# Design review: a minibinder for a Peptostreptococcus porci HNH motif protein

The binder covered a largely helical surface near the N-terminus of the target, an HNH endonuclease signature motif containing protein from Peptostreptococcus porci. This surface mixed aromatic, polar and basic side chains, and the starting design also reached the target's C-terminal tail. All structures and binding outcomes here were computed, and none was measured.

Target sequence: MDNKTLQKLINWTREGKTYRCYQLNQWRGKNGIRNQALARDRYECQDCAKLGKYSKAVEVHHIKELKTHPHLFLNLDNVVCLCKECHNKRHDRDQRGGSKKIKKFENIERW

Starting binder, 92 residues: FIRAEAAEARRVLLEESALFDDSFTPADFDRFAHRVLGGFDDRVEAELARKARRGEASPADEREFERMLEELLDLADELHERFLELLRRARQ

In silico complex, binder last:
Amino acid sequence: MDNKTLQKLINWTREGKTYRCYQLNQWRGKNGIRNQALARDRYECQDCAKLGKYSKAVEVHHIKELKTHPHLFLNLDNVVCLCKECHNKRHDRDQRGGSKKIKKFENIERW
Amino acid sequence: FIRAEAAEARRVLLEESALFDDSFTPADFDRFAHRVLGGFDDRVEAELARKARRGEASPADEREFERMLEELLDLADELHERFLELLRRARQ
């Protein structure tokens, strides 16, 4: 990742505009990290696979989040493909703080 | 089809952003915008893939997709700023 891209991620995250970060071609494009992660993980949830179960991956989850590790946003080793249930489990575990509550505008980190 | 999907995403951005009041956070808005834009991407990319399999891929479609996406991103930025202003006024 070049410094120009890193600065965009930092600025947009600071501005509360992470929706722009996930629209980068380096992330969402045909050859972007999202598609590379899905191919690497064969479109299978990796947490289910550890339990010997199959579930289709529907999310590409960042292990280290964008806010704290913007330099890892486009690092293939920093993403894991998950099904919706496993993604929610990791999201709740990583998002310490609120009691569980599903808001009307809940979004899952874009894959 | 791209314009139709963009019109729907624009409608959702405008109509649902109006439901935001001071009980929501800036992070709530960011997640909302992320969901709407992601839905637009998914639906357009699926249709572009179907056209490509039929041998109907077009560079004009790709250019229109990029144009519509940038317009939606600009709208999301505008609504984001309006929501932040609403929060500032509510805290005075």
């Amino acid at each position: 990742m070049d410094n120009k891209t890193l600065q965009k991620l930092i600025n947009w995250t600071r501005e509360g505009k992470t929706y722009r970060c996930y629209q980068l071609n380096q992330w969402r494009g045909k050859n972007g990290i999202r598609n590379q992660a899905l191919a690497r993980d064969r479109y299978e949830c990796q947490d289910c696979a550890k339990l010997g179960k199959y579930s289709k991956a529907v999310e590409v989850h960042h292990i280290k989040e964008l806010k704290t590790h913007p330099h890892l946003f486009l690092n293939l080793d920093n993403v894991v493909c998950l099904c919706k249930e496993c993604h929610n489990k990791r999201h709740d575990r990583d998002q310490r703080g609120g009691s569980k509550k599903i808001k009307k505008f809940e979004n899952i980190e874009r894959w | 089809f791209i314009r139709a999907e963009a019109a729907e995403a624009r409608r959702v951005l405008l109509e649902e952003s109006a439901l935001f009041d001071d009980s929501f956070t800036p992070a709530d808005f960011d997640r909302f915008a992320h969901r709407v834009l992601g839905g637009f991407d998914d639906r357009v990319e699926a249709e572009l893939a179907r056209k490509a399999r039929r041998g109907e891929a077009s560079p004009a479609d790709e250019r229109e997709f990029e144009r519509m996406l940038e317009e939606l991103l600009d709208l999301a930025d505008e609504l984001h700023e309006r929501f932040l202003e609403l929060l500032r006024r509510a805290r005075q």

The binder's helices 2 and 3 lay across target residues E15 to R28. Binder E16, F20, F24 and F32 gathered around F105 in the target's tail. Mutations always refer to the binder, and the starting design served as the first lead.

## Trial 1: E16V, R31Q, L37V, E81D

E16V, R31Q, L37V and E81D were scored together, and the predicted verdict was neutral. Binder V16 kept target F105 and added I108, while binder Q31 grazed target I102 instead of F105 and N107. Binder V37 moved from target Y19 to Q23, and binder D81 formed a salt bridge with target K17. The binder shifted and its F32 left the tail, so gains and losses may have cancelled. The lead was unchanged.

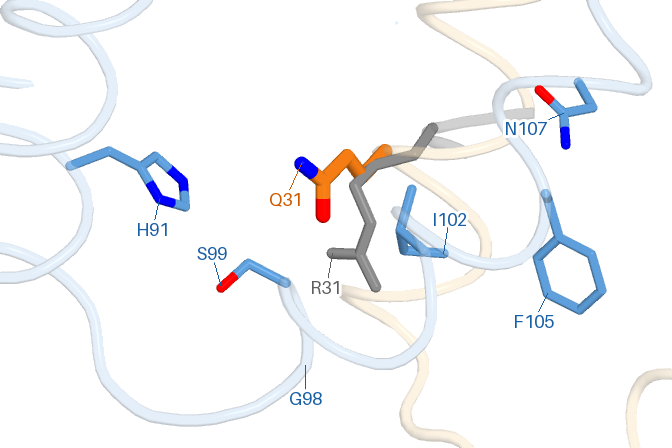
R31Q near target I102, F105 and N107, with the old side chain gray, the new one orange and target residues blue. Each close-up shows one of several predicted models, with close polar atoms joined by dashes; only those that persist from model to model count as bonds in the text.

## Trial 2: L37S, L69A

The L37S, L69A variant was compared with the current lead, and its predicted binding was equivalent. The binder's leucines, in helices 2 and 3, had rested against target Y19 and Q23 respectively. Their smaller replacements made only glancing contacts, while binder D41 settled against target R28. Neither leucine appeared essential, but the mutations were not kept.

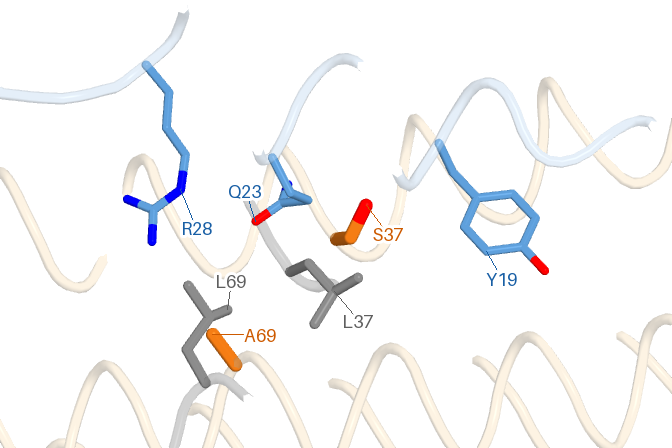
L37S and L69A with target Y19, Q23 and R28.

## Trial 3: F1M

With F1M, recognition of the target was predicted to improve. Neither residue at the binder's N-terminus made a stable target contact. The binder shifted and its D42 left target W111, but the contacts did not explain the gain. The variant became the current lead.

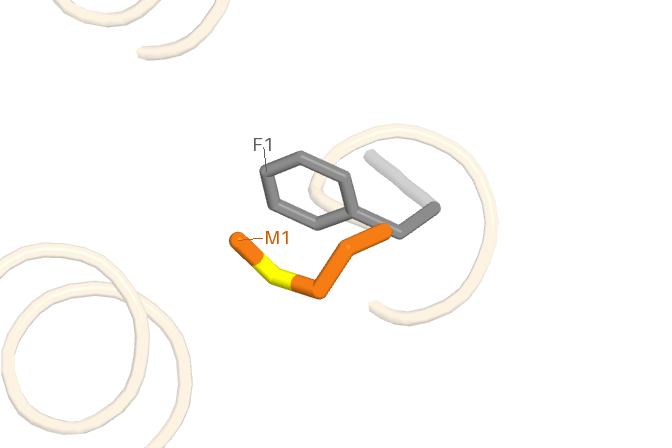
F1M, with no target residue close enough to draw.

## Trial 4: D77H

Scoring D77H returned a large predicted loss. In helix 3, binder D77 had hydrogen-bonded to target Y19 and formed a salt bridge with R20. With histidine, the complex could not be modelled reliably. A bulkier, mostly neutral ring probably could not replace a compact carboxylate serving both partners. The lead kept D77.

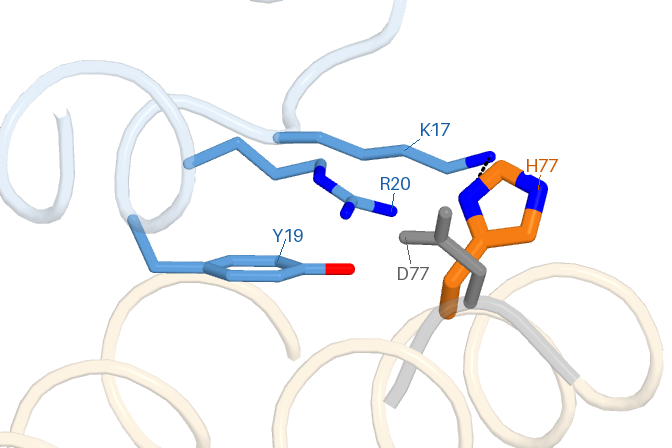
D77H with target K17, Y19 and R20.

## Trial 5: F20Y, A33Q, E70R, A76V

The variant carrying F20Y, A33Q, E70R and A76V was predicted to bind far worse than the current lead, and had no dependable placement. Binder F20 had touched target F105, binder A33 and A76 had flanked target Y19, and binder E70 had paired with target R20. Crowding the tyrosine or facing the arginine with another positive charge could each have hurt, but no mutation was isolated. All were dropped.

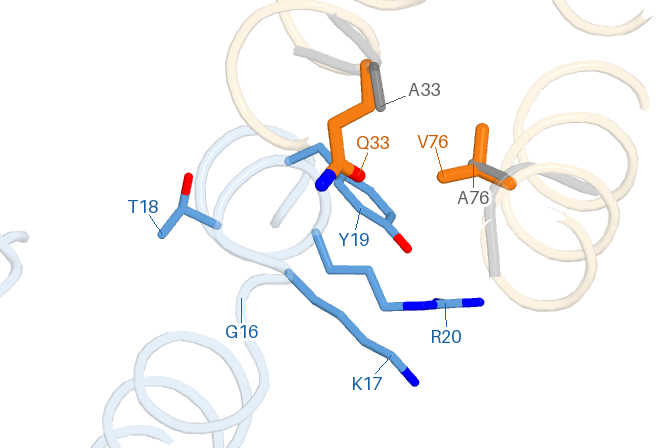
A33Q and A76V, overlaid on the earlier pose, with target K17, T18, Y19 and R20.

## Trial 6: A33Q, L73P

With A33Q and L73P, predicted recognition deteriorated sharply, and the binder's position became uncertain. Binder A33 had adjoined target Y19, and binder L73 had lain across target Y19, R20 and Q23. Proline may have distorted helix 3, since it lacks the backbone hydrogen a helix needs, or glutamine may have crowded the tyrosine. The pair was discarded.

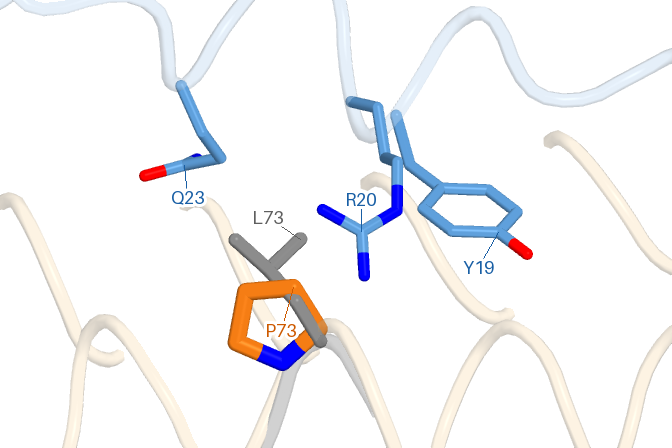
L73P, overlaid on the earlier pose, with target Y19, R20 and Q23.

## Trial 7: R35F

R35F was scored as neutral for predicted binding. In helix 2, the arginine had lacked a consistent partner, whereas phenylalanine reached target I108. Binder D41 traded its hydrogen bond to target Q23 for a salt bridge with R28, and binder D77 added a backbone-mediated hydrogen bond with target Y19. The extra hydrophobic contact with the tail brought no evident benefit, and the lead stood.

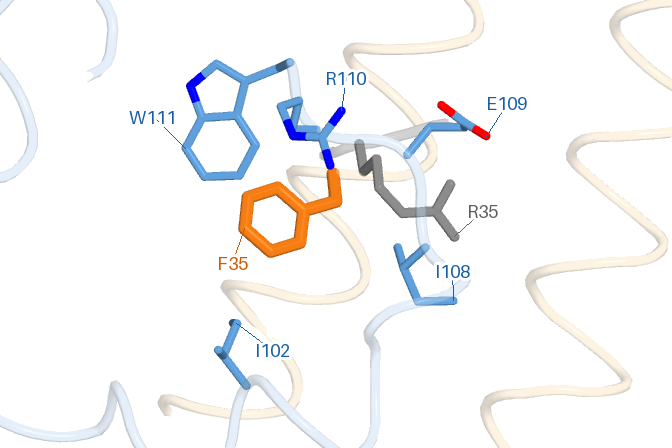
R35F with target I102, I108 and W111.

## Trial 8: L73A

Against the current lead, L73A was predicted to bind comparably. Alanine kept contact with target R20 but gave up Y19 and Q23. Binder D41 again switched from target Q23 to R28, which binder F65 no longer touched. Leucine's bulk therefore seemed dispensable when the replacement was small and favored a helix. The mutation was not adopted.

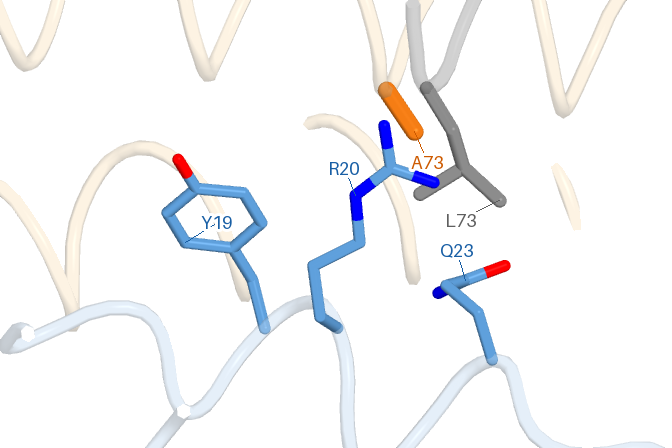
L73A with target Y19, R20 and Q23.

## Trial 9: F24L, L69Y

With F24L and L69Y, recognition was expected to weaken. In the binder's loop, L24 only brushed target F105. Binder Y69 retained contact with target Q23 and R28 and added a hydrogen bond to Q23. However, binder D41 moved from that glutamine to target R28, and binder L73 lost target Y19. The larger ring may have disturbed its neighbors, though it was not tested alone. Both mutations were rejected.

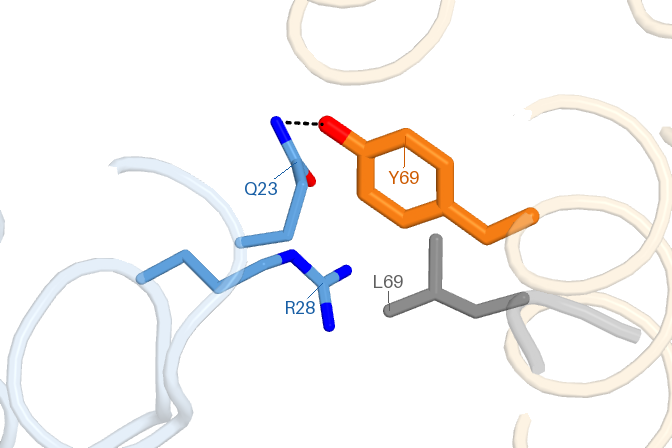
L69Y with target Q23 and R28.

## Trial 10: D77F

D77F was scored, and the verdict was a large predicted loss with no reliable binding arrangement. Phenylalanine could supply neither the hydrogen bond to target Y19 nor the salt bridge to R20. Together with the histidine result, this suggested that the pocket needed aspartate's charge, its small size or both. The lead stayed in place.

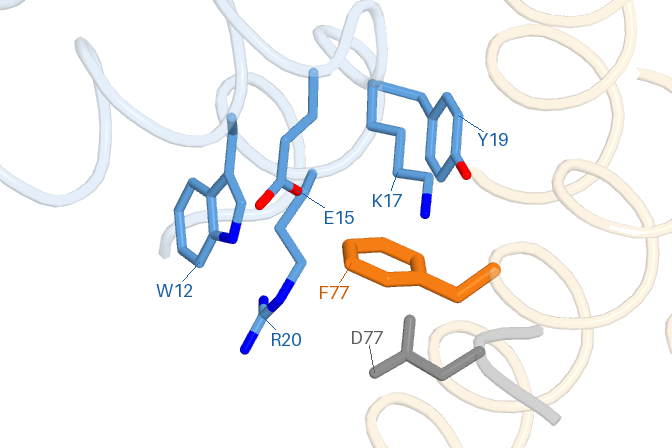
D77F with target E15, K17, Y19 and R20.

## Trial 11: F24A

The F24A variant was judged equivalent to the current lead in predicted binding. Alanine lost the contact with target F105, while the binder shifted and its A76 and D77 gained backbone-mediated hydrogen bonds with target Y19. The loop's ring appeared expendable, which made L69Y the likelier cause of the loss in trial 9. F24A was not carried forward.

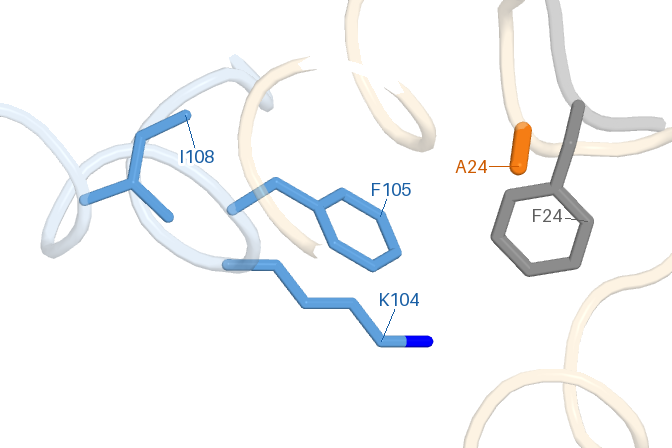
F24A with target K104, F105 and I108.

## Trial 12: S23D, L73E

With S23D and L73E, predicted recognition declined. Binder D23 touched target K101, where serine had had no lasting partner. Binder E73 kept target R20 and Q23 and formed a salt bridge with the arginine, but lost Y19. Binder L37 gained target Q23, and binder F65 left target R28. Partly burying another carboxylate may have cost more than the bridge returned, although S23D could also have contributed. Neither was kept.

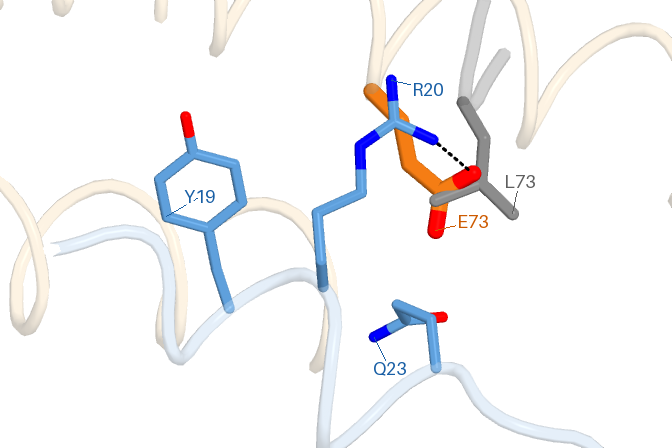
L73E with target Y19, R20 and Q23.

## Trial 13: F24Y, R35K

F24Y and R35K together received a neutral predicted verdict. Binder position 24 moved from target F105 to K101, while binder K35 met F105, which arginine had not consistently reached. Rearranging contacts along the tail again seemed to matter little, and the lead was retained.

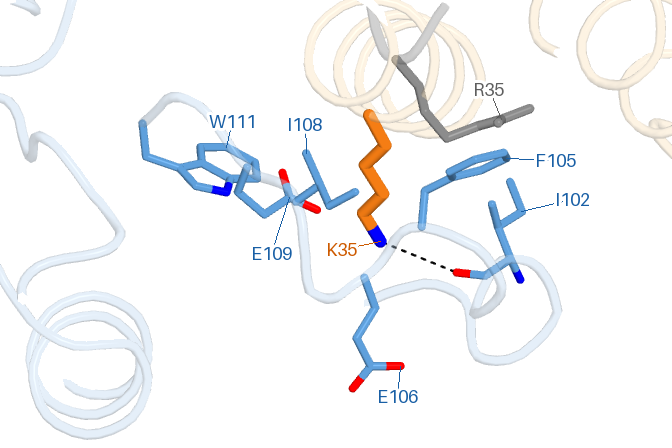
R35K with target I102, F105 and I108.

## Trial 14: F24Y, R35E, E70R, D77Q

The F24Y, R35E, E70R, D77Q variant was predicted to bind far worse than the current lead and could not be placed reliably. Binder positions 24 and 35, near the tail, had tolerated earlier changes. Binder E70 and D77 had both formed salt bridges with target R20, so replacing them with a positive and a neutral side chain was the most plausible cause, though unproven. The set was dropped.

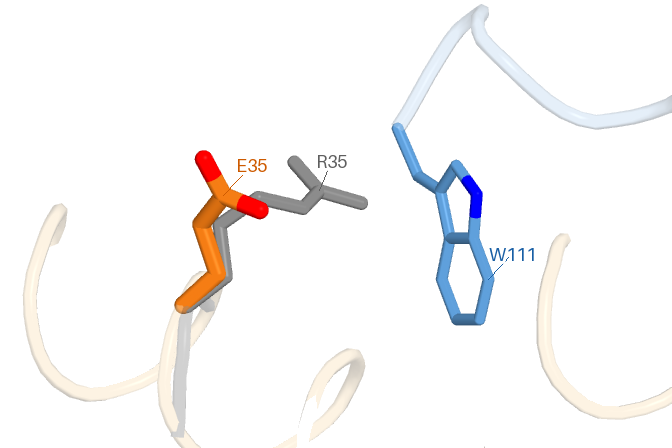
R35E, overlaid on the earlier pose, with target W111.

## Trial 15: G38E, E45Q

With G38E and E45Q, both in helix 2, recognition was predicted to improve. Binder G38 had skimmed target Q23, whereas E38 sat near the similarly charged target E59. Binder Q45 gave up a salt bridge with target R34 and lightly touched R28.

The binder shifted, pairing its E16 with target R110 and its L19 with target F105. Binder R35 approached target K84, another like charge, and binder D41 lost its hydrogen bond to target Q23. These mixed contacts did not explain the gain, though replacing glycine may have steadied the helix. The variant became the current lead.

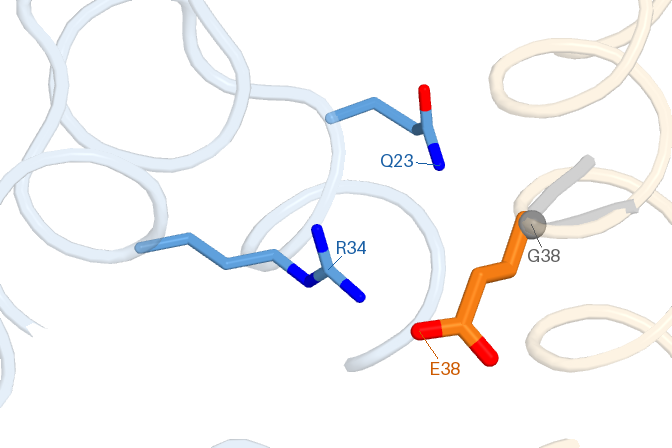
G38E with target Q23 and R34.

## Trial 16: L73E, D77A

Scoring L73E with D77A gave a large predicted loss and no trustworthy model of the complex. Binder L73 had covered target Y19, R20 and Q23, while binder D77 had touched target K17 and bonded to Y19 and R20. An acid one helical turn away apparently could not stand in for the aspartate, although L73E may have carried its own penalty. The lead was unchanged.

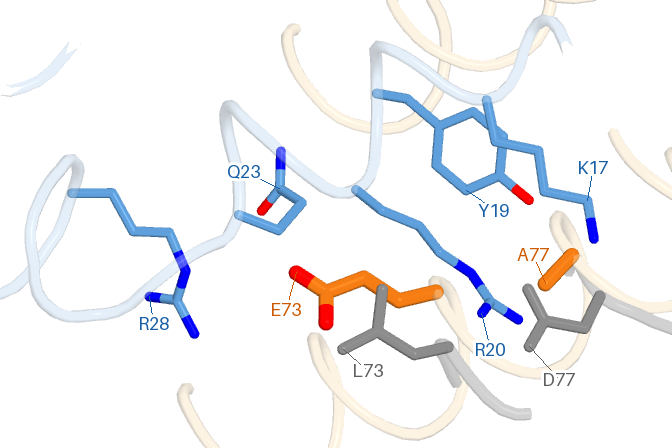
L73E and D77A with target K17, Y19, R20 and Q23.

## Trial 17: F20Y, F24H, D41S, A57G

The F20Y, F24H, D41S, A57G variant was predicted to bind better than the current lead. Binder positions 20 and 24 released the tail, binder L19 left target F105, and binder position 57 remained without a target partner. Binder S41 hydrogen-bonded to target Q23 in place of aspartate's salt bridge with R28.

That arginine instead formed hydrogen bonds with binder Q45 and a salt bridge with binder E66, and the like-charge encounters at binder R35 and E38 disappeared. A better-matched polar network may have outweighed the lost tail contacts, but no single mutation could be credited. All were carried forward.

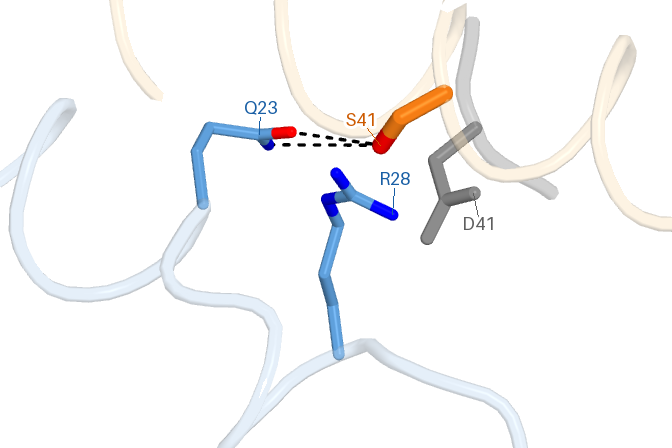
D41S with target Q23 and R28.

## The resulting design

The best design came from trial 17 and combined F1M, F20Y, F24H, G38E, D41S, E45Q and A57G. Its predicted binding was far better than that of the start, and its modelled interface was confident.

Final sequence: MIRAEAAEARRVLLEESALYDDSHTPADFDRFAHRVLEGFSDRVQAELARKARRGEGSPADEREFERMLEELLDLADELHERFLELLRRARQ

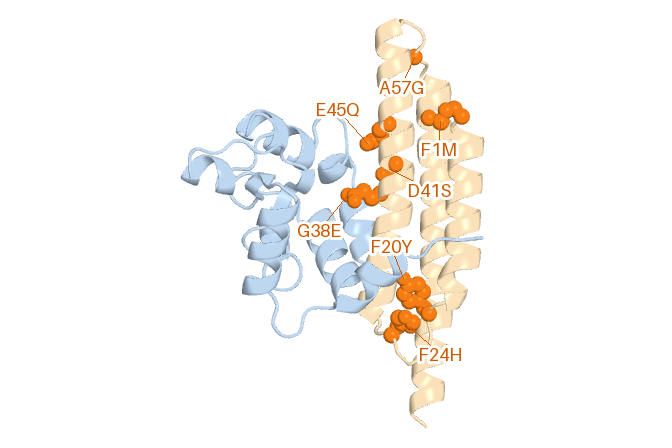
The final complex, with the target pale blue, the binder pale orange and side chains that differ from the start as orange spheres.

## What the target wants from a binder

The predictions favored an interface built on helices 2 and 3, with aspartate at binder position 77 engaging target Y19 and R20. Every variant that replaced it suffered a large predicted loss. Binder E70 and D74 supplied further negative charge around target R20. Binder D30 hydrogen-bonded to target T18 and the Y19 backbone, and binder H80 to the target E15 backbone, though D30, D74 and H80 were never varied.

Around target Y19 and Q23, the models favored alanine at binder positions 33 and 76, while the leucines at 37, 69 and 73 tolerated smaller replacements. Farther along, the best design matched target Q23 with binder S41, target R28 with binder Q45, F65 and E66, and target R34 with binder E38 and D42. Contacts with the target's tail appeared optional.

The predictions argued most clearly against replacing binder D77. On weaker evidence from combined mutations, they also disfavored arginine at binder position 70, larger residues at 33 and 76, tyrosine at 69, and proline or glutamate at 73.